# A nanobody against 3-oxoacyl-[acyl-carrier-protein] reductase

A methionine sits on a helix of our target, offering a flexible, oily side chain among charged neighbours. The protein is 3-oxoacyl-[acyl-carrier-protein] reductase from Pseudomonadota, and our binder is a nanobody. Every structure and outcome here is computed, with predicted interfaces deciding each comparison in place of an assay.

Here is the target: MNPQISSWHDKRVWVIGASTGIGAATAQKLLAQGARVALSARRPELLAMVADGHPNALIAVLDIVDHASVSAAHTLIMQQWQGIDLVLIIAGGYHEMRADSFDLSAAYRLIDLNIRGTYNCLDLVLPTLLAQGNGGIGIVASVAGYSGLPKALIYGPTKAALINLCESLYIDLHPRGIGAYLINPGFVETPLTAGNDFPMPAMISANEAAQELLHGLERGQFHIHFPRRFTNILRILRLLPYRLYFWLIHKGTGL

And here is the starting nanobody: QVQLVESVGGLVQPGDSLRLSCAASGPISSNTPMAWFRQVPGKEREFVSHILDEEHIRYADSVEGRFTISRDSAKRTVYLQMNTLAPEDTAAYYCAAIKYEIPNGRVLKRIYSWGQGTLVTVSS

Folding the sequences together gives this model.
Amino acid sequence: MNPQISSWHDKRVWVIGASTGIGAATAQKLLAQGARVALSARRPELLAMVADGHPNALIAVLDIVDHASVSAAHTLIMQQWQGIDLVLIIAGGYHEMRADSFDLSAAYRLIDLNIRGTYNCLDLVLPTLLAQGNGGIGIVASVAGYSGLPKALIYGPTKAALINLCESLYIDLHPRGIGAYLINPGFVETPLTAGNDFPMPAMISANEAAQELLHGLERGQFHIHFPRRFTNILRILRLLPYRLYFWLIHKGTGL
Amino acid sequence: QVQLVESVGGLVQPGDSLRLSCAASGPISSNTPMAWFRQVPGKEREFVSHILDEEHIRYADSVEGRFTISRDSAKRTVYLQMNTLAPEDTAAYYCAAIKYEIPNGRVLKRIYSWGQGTLVTVSS
């Protein structure tokens, strides 16, 4: 298990993907609890609105697929803070895809955003945390990474890769006293999900998701997943023989 | 060079509605933050509304509930729907494009393009 966090006061937290959704809500809750928060995303106007002039907010614009921009943001943060207590990589995207509409360029863009972008962040963050001998890194994957689901032909594999990555990070970082956190949300109400026509069981608000995320970090959990009833059902489905798994997925989704 | 062109304003009576548009041309993205300002003759320009995107809109207290800002990204056009107009709404209305600069991690808002302005008169 990871170290527990009893207070966010003066913790130096870098939130990557802070302009919308879970990232924005998490950054705001951390600021309200006295943390020093670096907010990173592509759109400075959205970061400015999320920070809302808070004196503990530091805005570090970046695009995670652009390594140079991640490096520049890291440099700015280190100049201001001389260290980092927690990095949260919440940035990522979704692109609905099924086999009959396979789009290679969309697939590569999603791989670049969800996987390569995450590694760009690791390249800057891991040396910093290892040199410190403390702190932690959290990565937001998804319940879609547990097992194959319809409409997630590329998204699911990218999130499964992040789940495996977090497991490997924990193995390597735990003996060094450095936290590694896997965050698997279910469905969260965001601009990305607002236009969907299909069922999204157990959808929660971005504020509820941020609260669950912070709770899991505070308790030192490795696998932070929510809402637990829904995500536990999906975890049980992973244990089933494929014949039963595919039948239940079809029955539950109609796909 | 970004150019902003407002629609023609007009003369209306108290309680009437009027819709202004602002068409953008040149090197401007569909996501550029946009705003409306107004200037009563002899006074400084004052903020009316801004739109960062469909989820992030702000209004001045004096127009909240009466004015609505919206955007058509495909046409690169921003609208200001002005309802329940009163004589104190009489002003030259200006469209503006906003740039957010983040020197050393701190926010600096700057208006980098203005429209020509359009007069709205509400008879007293």

Numbering runs sequentially along each chain, without an antibody numbering scheme. That methionine is target Met49. At the outset, the binder's CDR1 and CDR2 loops lie against its helix, while CDR3 reaches from the helix to a strand carrying target Ile59.

## The helix and the neighbouring strand

We begin in CDR1 with P33V, and predicted affinity increases. Binder Pro33 rests against target Glu45, whereas valine meets Met49, a more natural partner for a hydrocarbon. The whole nanobody shifts. Its Leu52 leaves target Arg43, Glu45 and Leu46, but its His50 reaches Met49, its Arg58 forms a salt bridge with target Asp52, and its Glu64 hydrogen-bonds to target Asn207. The benefit may come from this new seating as much as from the valine itself. This becomes the running best.

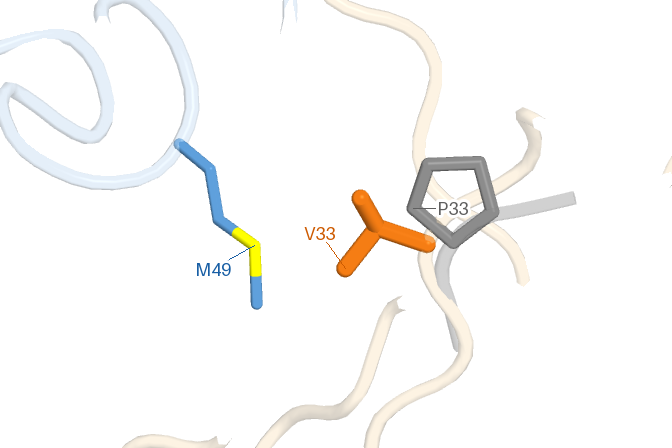
P33V near target Met49, with the old binder laid onto the new pose, the old side chain gray, the new one orange and target residues blue. Each close-up shows one of several predicted models, with close polar atoms joined by dashes; the description keeps to bonds found in a majority of the models.

The next design combines N31S, I57T, I102V and V107S, and its predicted affinity is higher. Binder positions 31 and 57 have little or no contact before or after. In CDR3, Val102 keeps isoleucine's contacts with target Pro44 and Ile59 but lets go of Ala48. Ser107 trades some of valine's packing for hydrogen bonds to the backbone of target Ala48 and Gly53. A small hydroxyl suits the exposed backbone at a helix end, though this design alone cannot assign credit. We carry all four replacements forward.

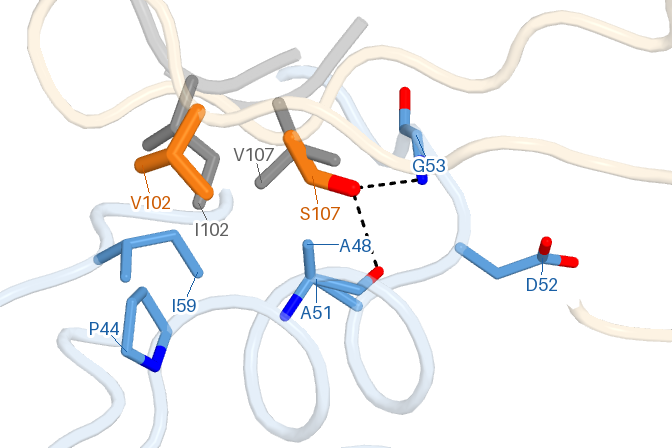
V107S and I102V among target Pro44, Ala48, Gly53 and Ile59.

With G105D in CDR3, predicted affinity decreases sharply. Binder Gly105 makes a backbone-to-backbone hydrogen bond with target Ile59, while aspartate finds no stable contact. The pose shifts, and binder Tyr100 loses its hold on target Met49 and Asp52. A carboxylate is costly to strip of water, which may make it a poor fit beside this hydrophobic stretch of strand. We keep the glycine.

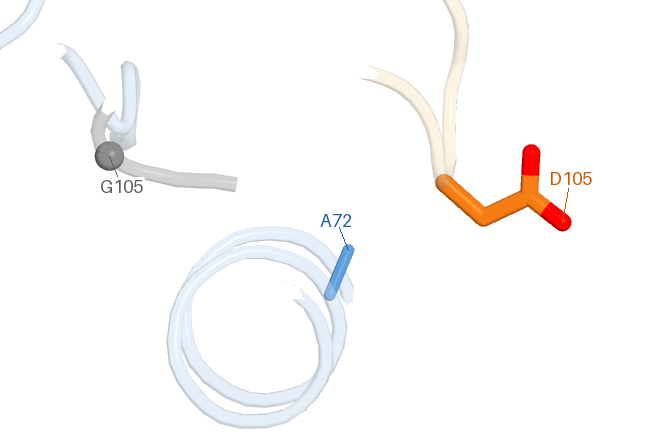
G105D near target Ala72, with the old binder laid onto the new pose.

Now take S107V, for which predicted affinity is lower. Restoring valine brings back packing against target Ala51 and Ile59, but it removes the hydrogen bonds to the backbone of Ala48 and Gly53. Because this replacement comes alone, it suggests that serine contributed to the earlier gain, and that polar pairing is worth more here than extra hydrophobic contact. Serine stays.

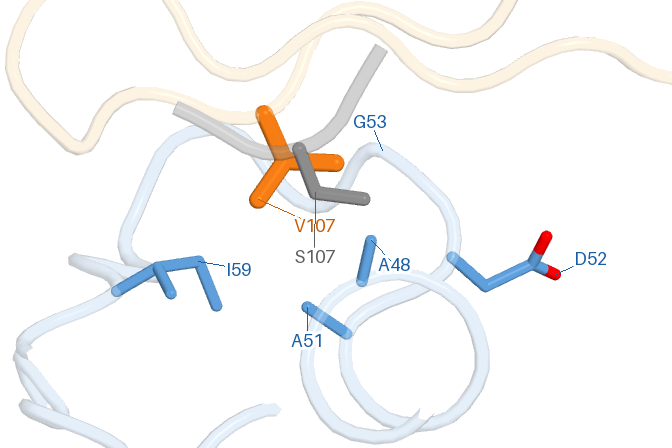
S107V beside target Ala48, Ala51, Gly53 and Ile59.

## CDR2 and the tip of CDR3

Pairing E55I in CDR2 with R106W in CDR3 gives a much lower predicted affinity. Binder Glu55 lies against target Pro191, which isoleucine only grazes. Binder Arg106 merely brushes the strand, while tryptophan settles on target Leu76. That sounds attractive, but the nanobody moves, losing the bonds from its Tyr100 to target Asp52 and from its Glu64 to target Asn207. Either replacement could be responsible, and neither is kept.

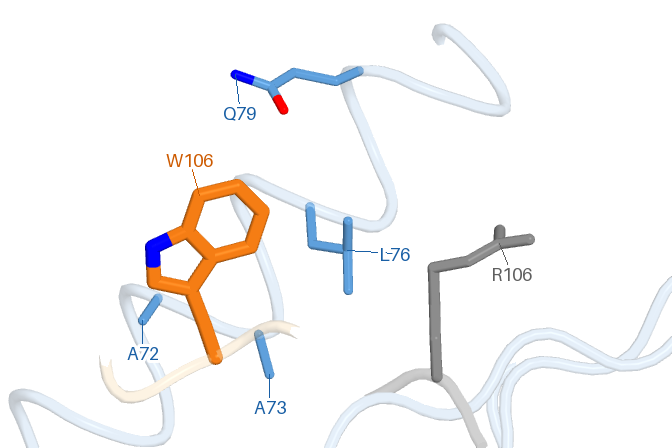
R106W near target Ala72, Ala73, Leu76 and Gln79, with the old binder laid onto the new pose.

What about L52D in CDR2? Predicted affinity decreases steeply. Binder Leu52 covers target Met49, whereas aspartate forms a salt bridge with target Arg43 in a different pose altogether. An exposed ion pair seems a poor exchange for the hydrophobic contact and the original arrangement. The running best stands.

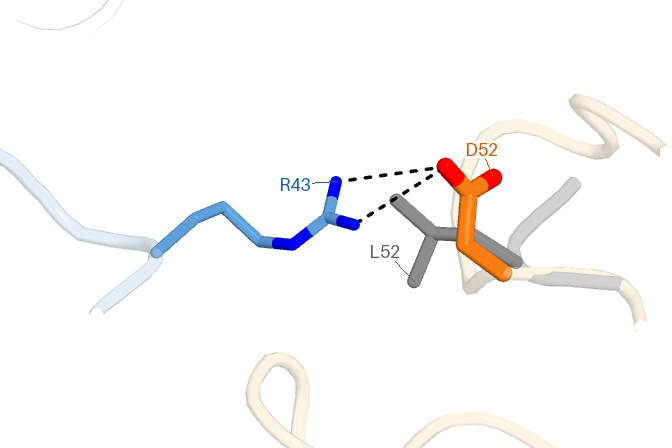
L52D with target Arg43, the old binder laid onto the new pose.

We turn to G105Y with Y112L, and predicted affinity increases. Binder position 112 has no steady contact with either side chain. Tyr105 preserves the backbone bond to target Ile59 and adds a ring against target Leu76. Elsewhere, binder Asp61 gains a salt bridge to target Lys29, and binder Arg106 hydrogen-bonds to target Gln80. Tyrosine is the likelier contributor, although the pair is not separated. Its fit also suggests that aspartate's trouble here was charge rather than size. This design is now the running best.

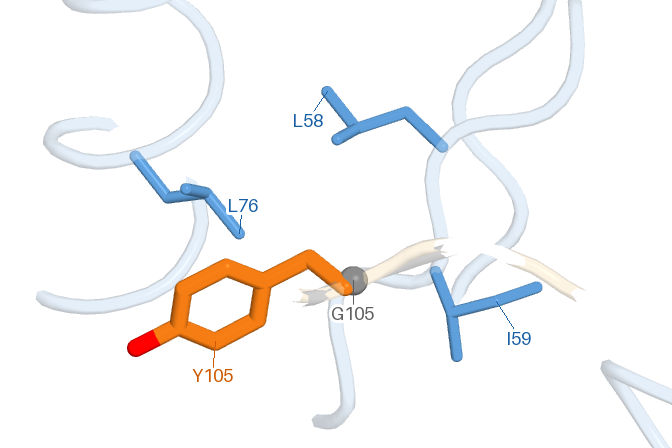
G105Y beside target Leu58, Ile59 and Leu76.

## Aromatic positions and their surroundings

For Y100S together with Y105L, predicted affinity is far lower. In the running best, binder Tyr100 lies across target Ala48, Met49 and Asp52 and hydrogen-bonds to that aspartate, while binder Tyr105 covers target Leu76. With both rings gone, the model cannot place the nanobody reliably, so there are no new contacts to read. We cannot divide the blame, and both tyrosines stay.

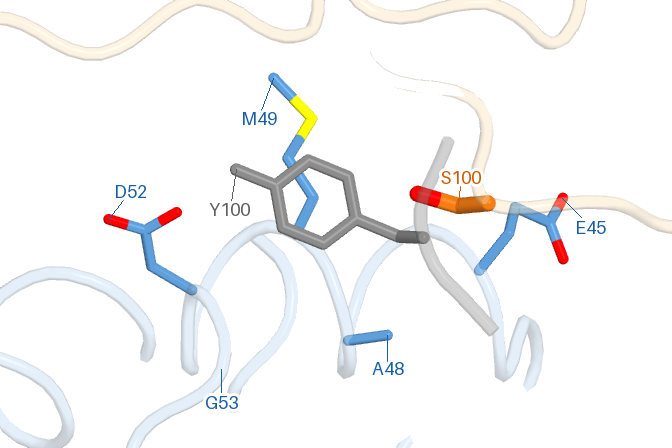
Y100S near target Ala48, Met49 and Asp52, with the variant laid onto the earlier design's pose.

Another design brings V33W, R58Q, Y105F and K109R, and predicted affinity decreases greatly. Binder Trp33 still touches target Met49, Phe105 keeps tyrosine's contacts, and Arg109 retains lysine's salt bridge to target Asp52. Gln58, however, cannot reproduce arginine's salt bridge to that aspartate and hardly reaches target Gln28. Binder Leu52 also leaves Met49, and the framework loses its links to target Lys29 and Asn207. The missing charge and crowding by tryptophan are both plausible causes. We set this design aside.

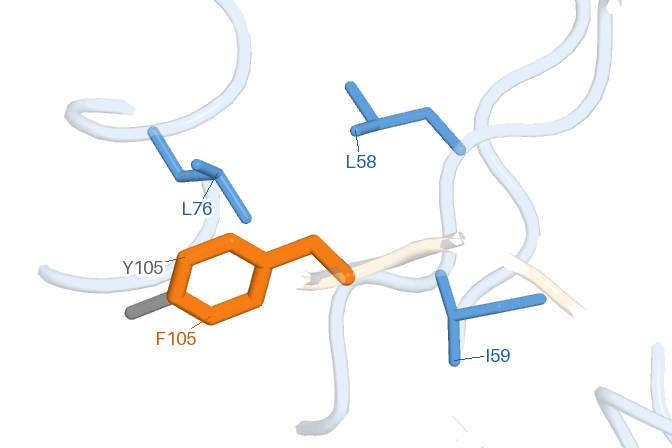
Y105F with target Leu58, Ile59 and Leu76.

Combine V33P, E101D, V102I and Y105G, and predicted affinity is lower. Binder Pro33 loses valine's contact with target Met49, and Gly105 keeps the backbone bond but gives up target Leu76. Ile102 regains target Ala48, while Asp101 loses glutamate's faint touch on it. Several polar links go too, including binder Arg106 to target Gln80. The lost packing at positions 33 and 105 fits the earlier gains, though no replacement is isolated. None is carried forward.

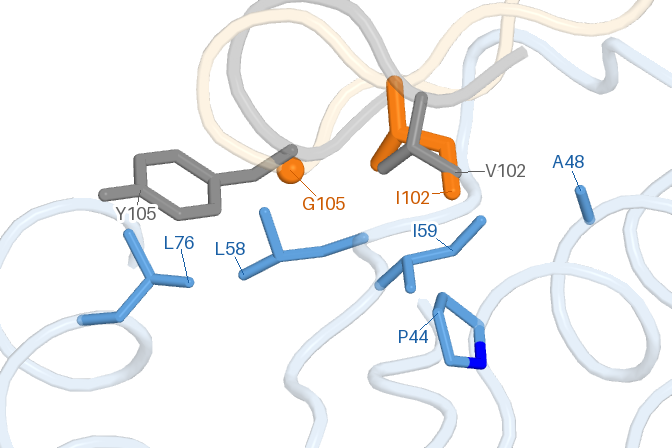
V102I and Y105G among target Pro44, Ala48, Ile59 and Leu76.

## Around target Met49

In CDR2, H50V makes predicted affinity much lower. Binder His50 sits against target Met49, and with valine no dependable pose emerges. A short, branched side chain may be unable to stand in for the flat ring. We retain histidine.

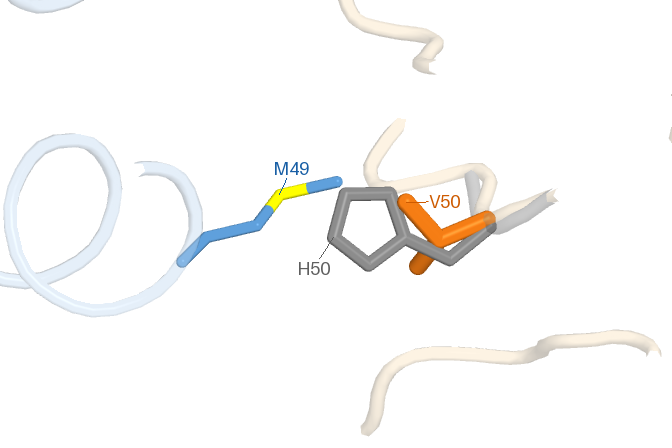
H50V near target Met49, with the variant laid onto the earlier design's pose.

With H50L at the same position, predicted affinity again decreases markedly. Leucine does reach target Met49, but the binder slides toward target Glu45 and Leu46 and loses contacts with Gln28, Lys29 and Asn207. Touching the methionine is evidently not enough. Histidine's shape or polarity may set the nanobody's angle, so it stays.

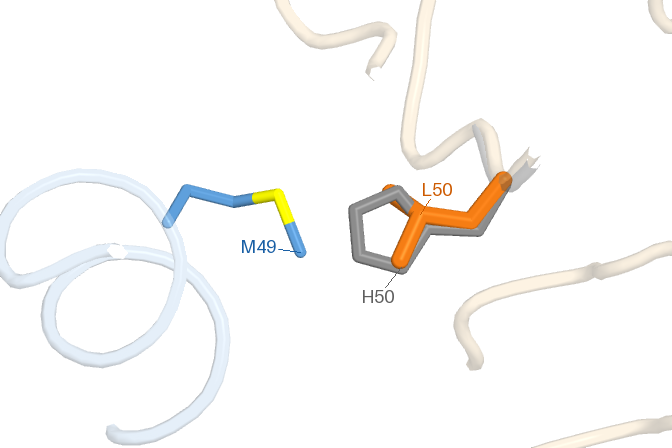
H50L against target Met49, with the old binder laid onto the new pose.

Back in CDR3, Y100A yields a far lower predicted affinity. Alanine has neither the ring that spans target Ala48 and Met49 nor the hydroxyl for target Asp52, and the model finds no convincing placement. This lone replacement points to binder Tyr100 as an anchor, and its loss could be enough to explain the earlier design containing Ser100. The running best is unchanged.

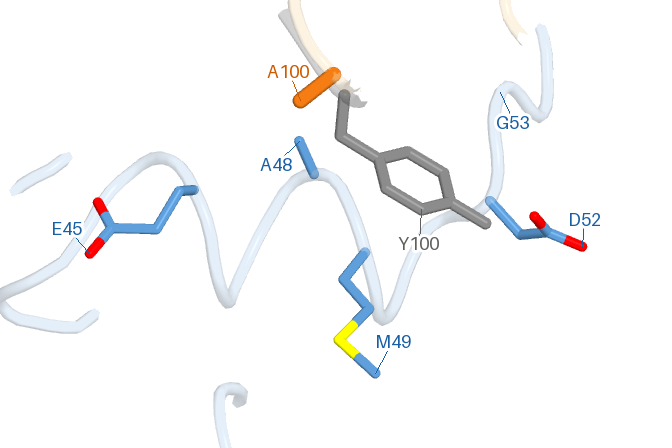
Y100A near target Ala48, Met49 and Asp52, with the variant laid onto the earlier design's pose.

Next come Y100H and R106L, and predicted affinity decreases heavily. The original binder side chains hydrogen-bond to target Asp52 and Gln80, respectively, and the variant has no trustworthy pose. Histidine offers a ring but may lack tyrosine's reach, while leucine has no side-chain hydrogen-bond donor. Their effects cannot be separated, and we adopt neither.

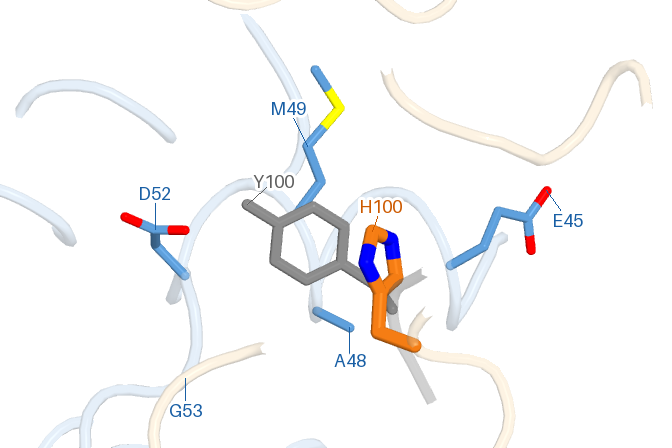
Y100H near target Ala48, Met49 and Asp52, with the variant laid onto the earlier design's pose.

With I51V in CDR2 and Y105F in CDR3, predicted affinity is essentially unchanged. Either residue at binder position 51 only skims target Met49. Phe105 keeps the backbone bond to target Ile59 and the packing on Leu76, so tyrosine's hydroxyl appears dispensable. The salt bridge from binder Asp61 to target Lys29 disappears at no clear cost. The running best holds.

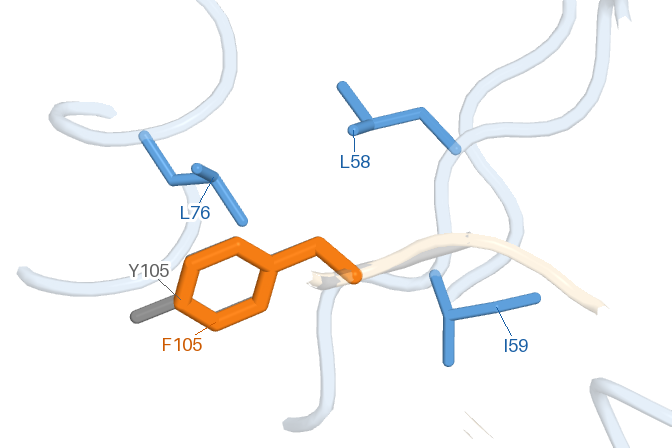
Y105F alongside target Leu58, Ile59 and Leu76.

## What this target wants

The best design overall carries N31S, P33V, I57T, I102V, G105Y, V107S and Y112L. Its modelled interface is confident, and its predicted affinity is far higher than at the start.

Here is its sequence: QVQLVESVGGLVQPGDSLRLSCAASGPISSSTVMAWFRQVPGKEREFVSHILDEEHTRYADSVEGRFTISRDSAKRTVYLQMNTLAPEDTAAYYCAAIKYEVPNYRSLKRILSWGQGTLVTVSS

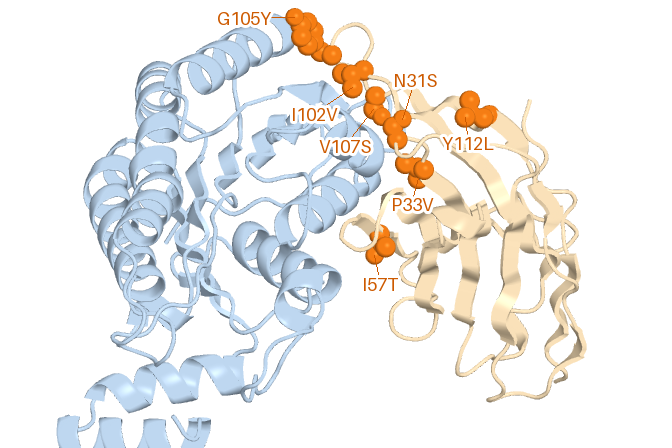
The whole final complex, with the target pale blue, the binder pale orange and side chains that differ from the start as orange spheres.

The predictions favor surrounding target Met49 with binder Val33, His50, Leu52 and Tyr100, the tyrosine also hydrogen-bonding to target Asp52. Positive side chains at binder positions 58 and 109 complement that aspartate, though neither is tested alone. Along CDR3, the predictions favor a small hydroxyl at 107 for the target's exposed backbone, and an aromatic ring at 105 that covers target Leu76 while preserving the backbone bond to Ile59.

They argue against aspartate at binder positions 52 and 105, valine or leucine at 50, and smaller side chains at 100. Above all, they disfavor replacements that win a local contact while pulling the nanobody out of its seat around the methionine.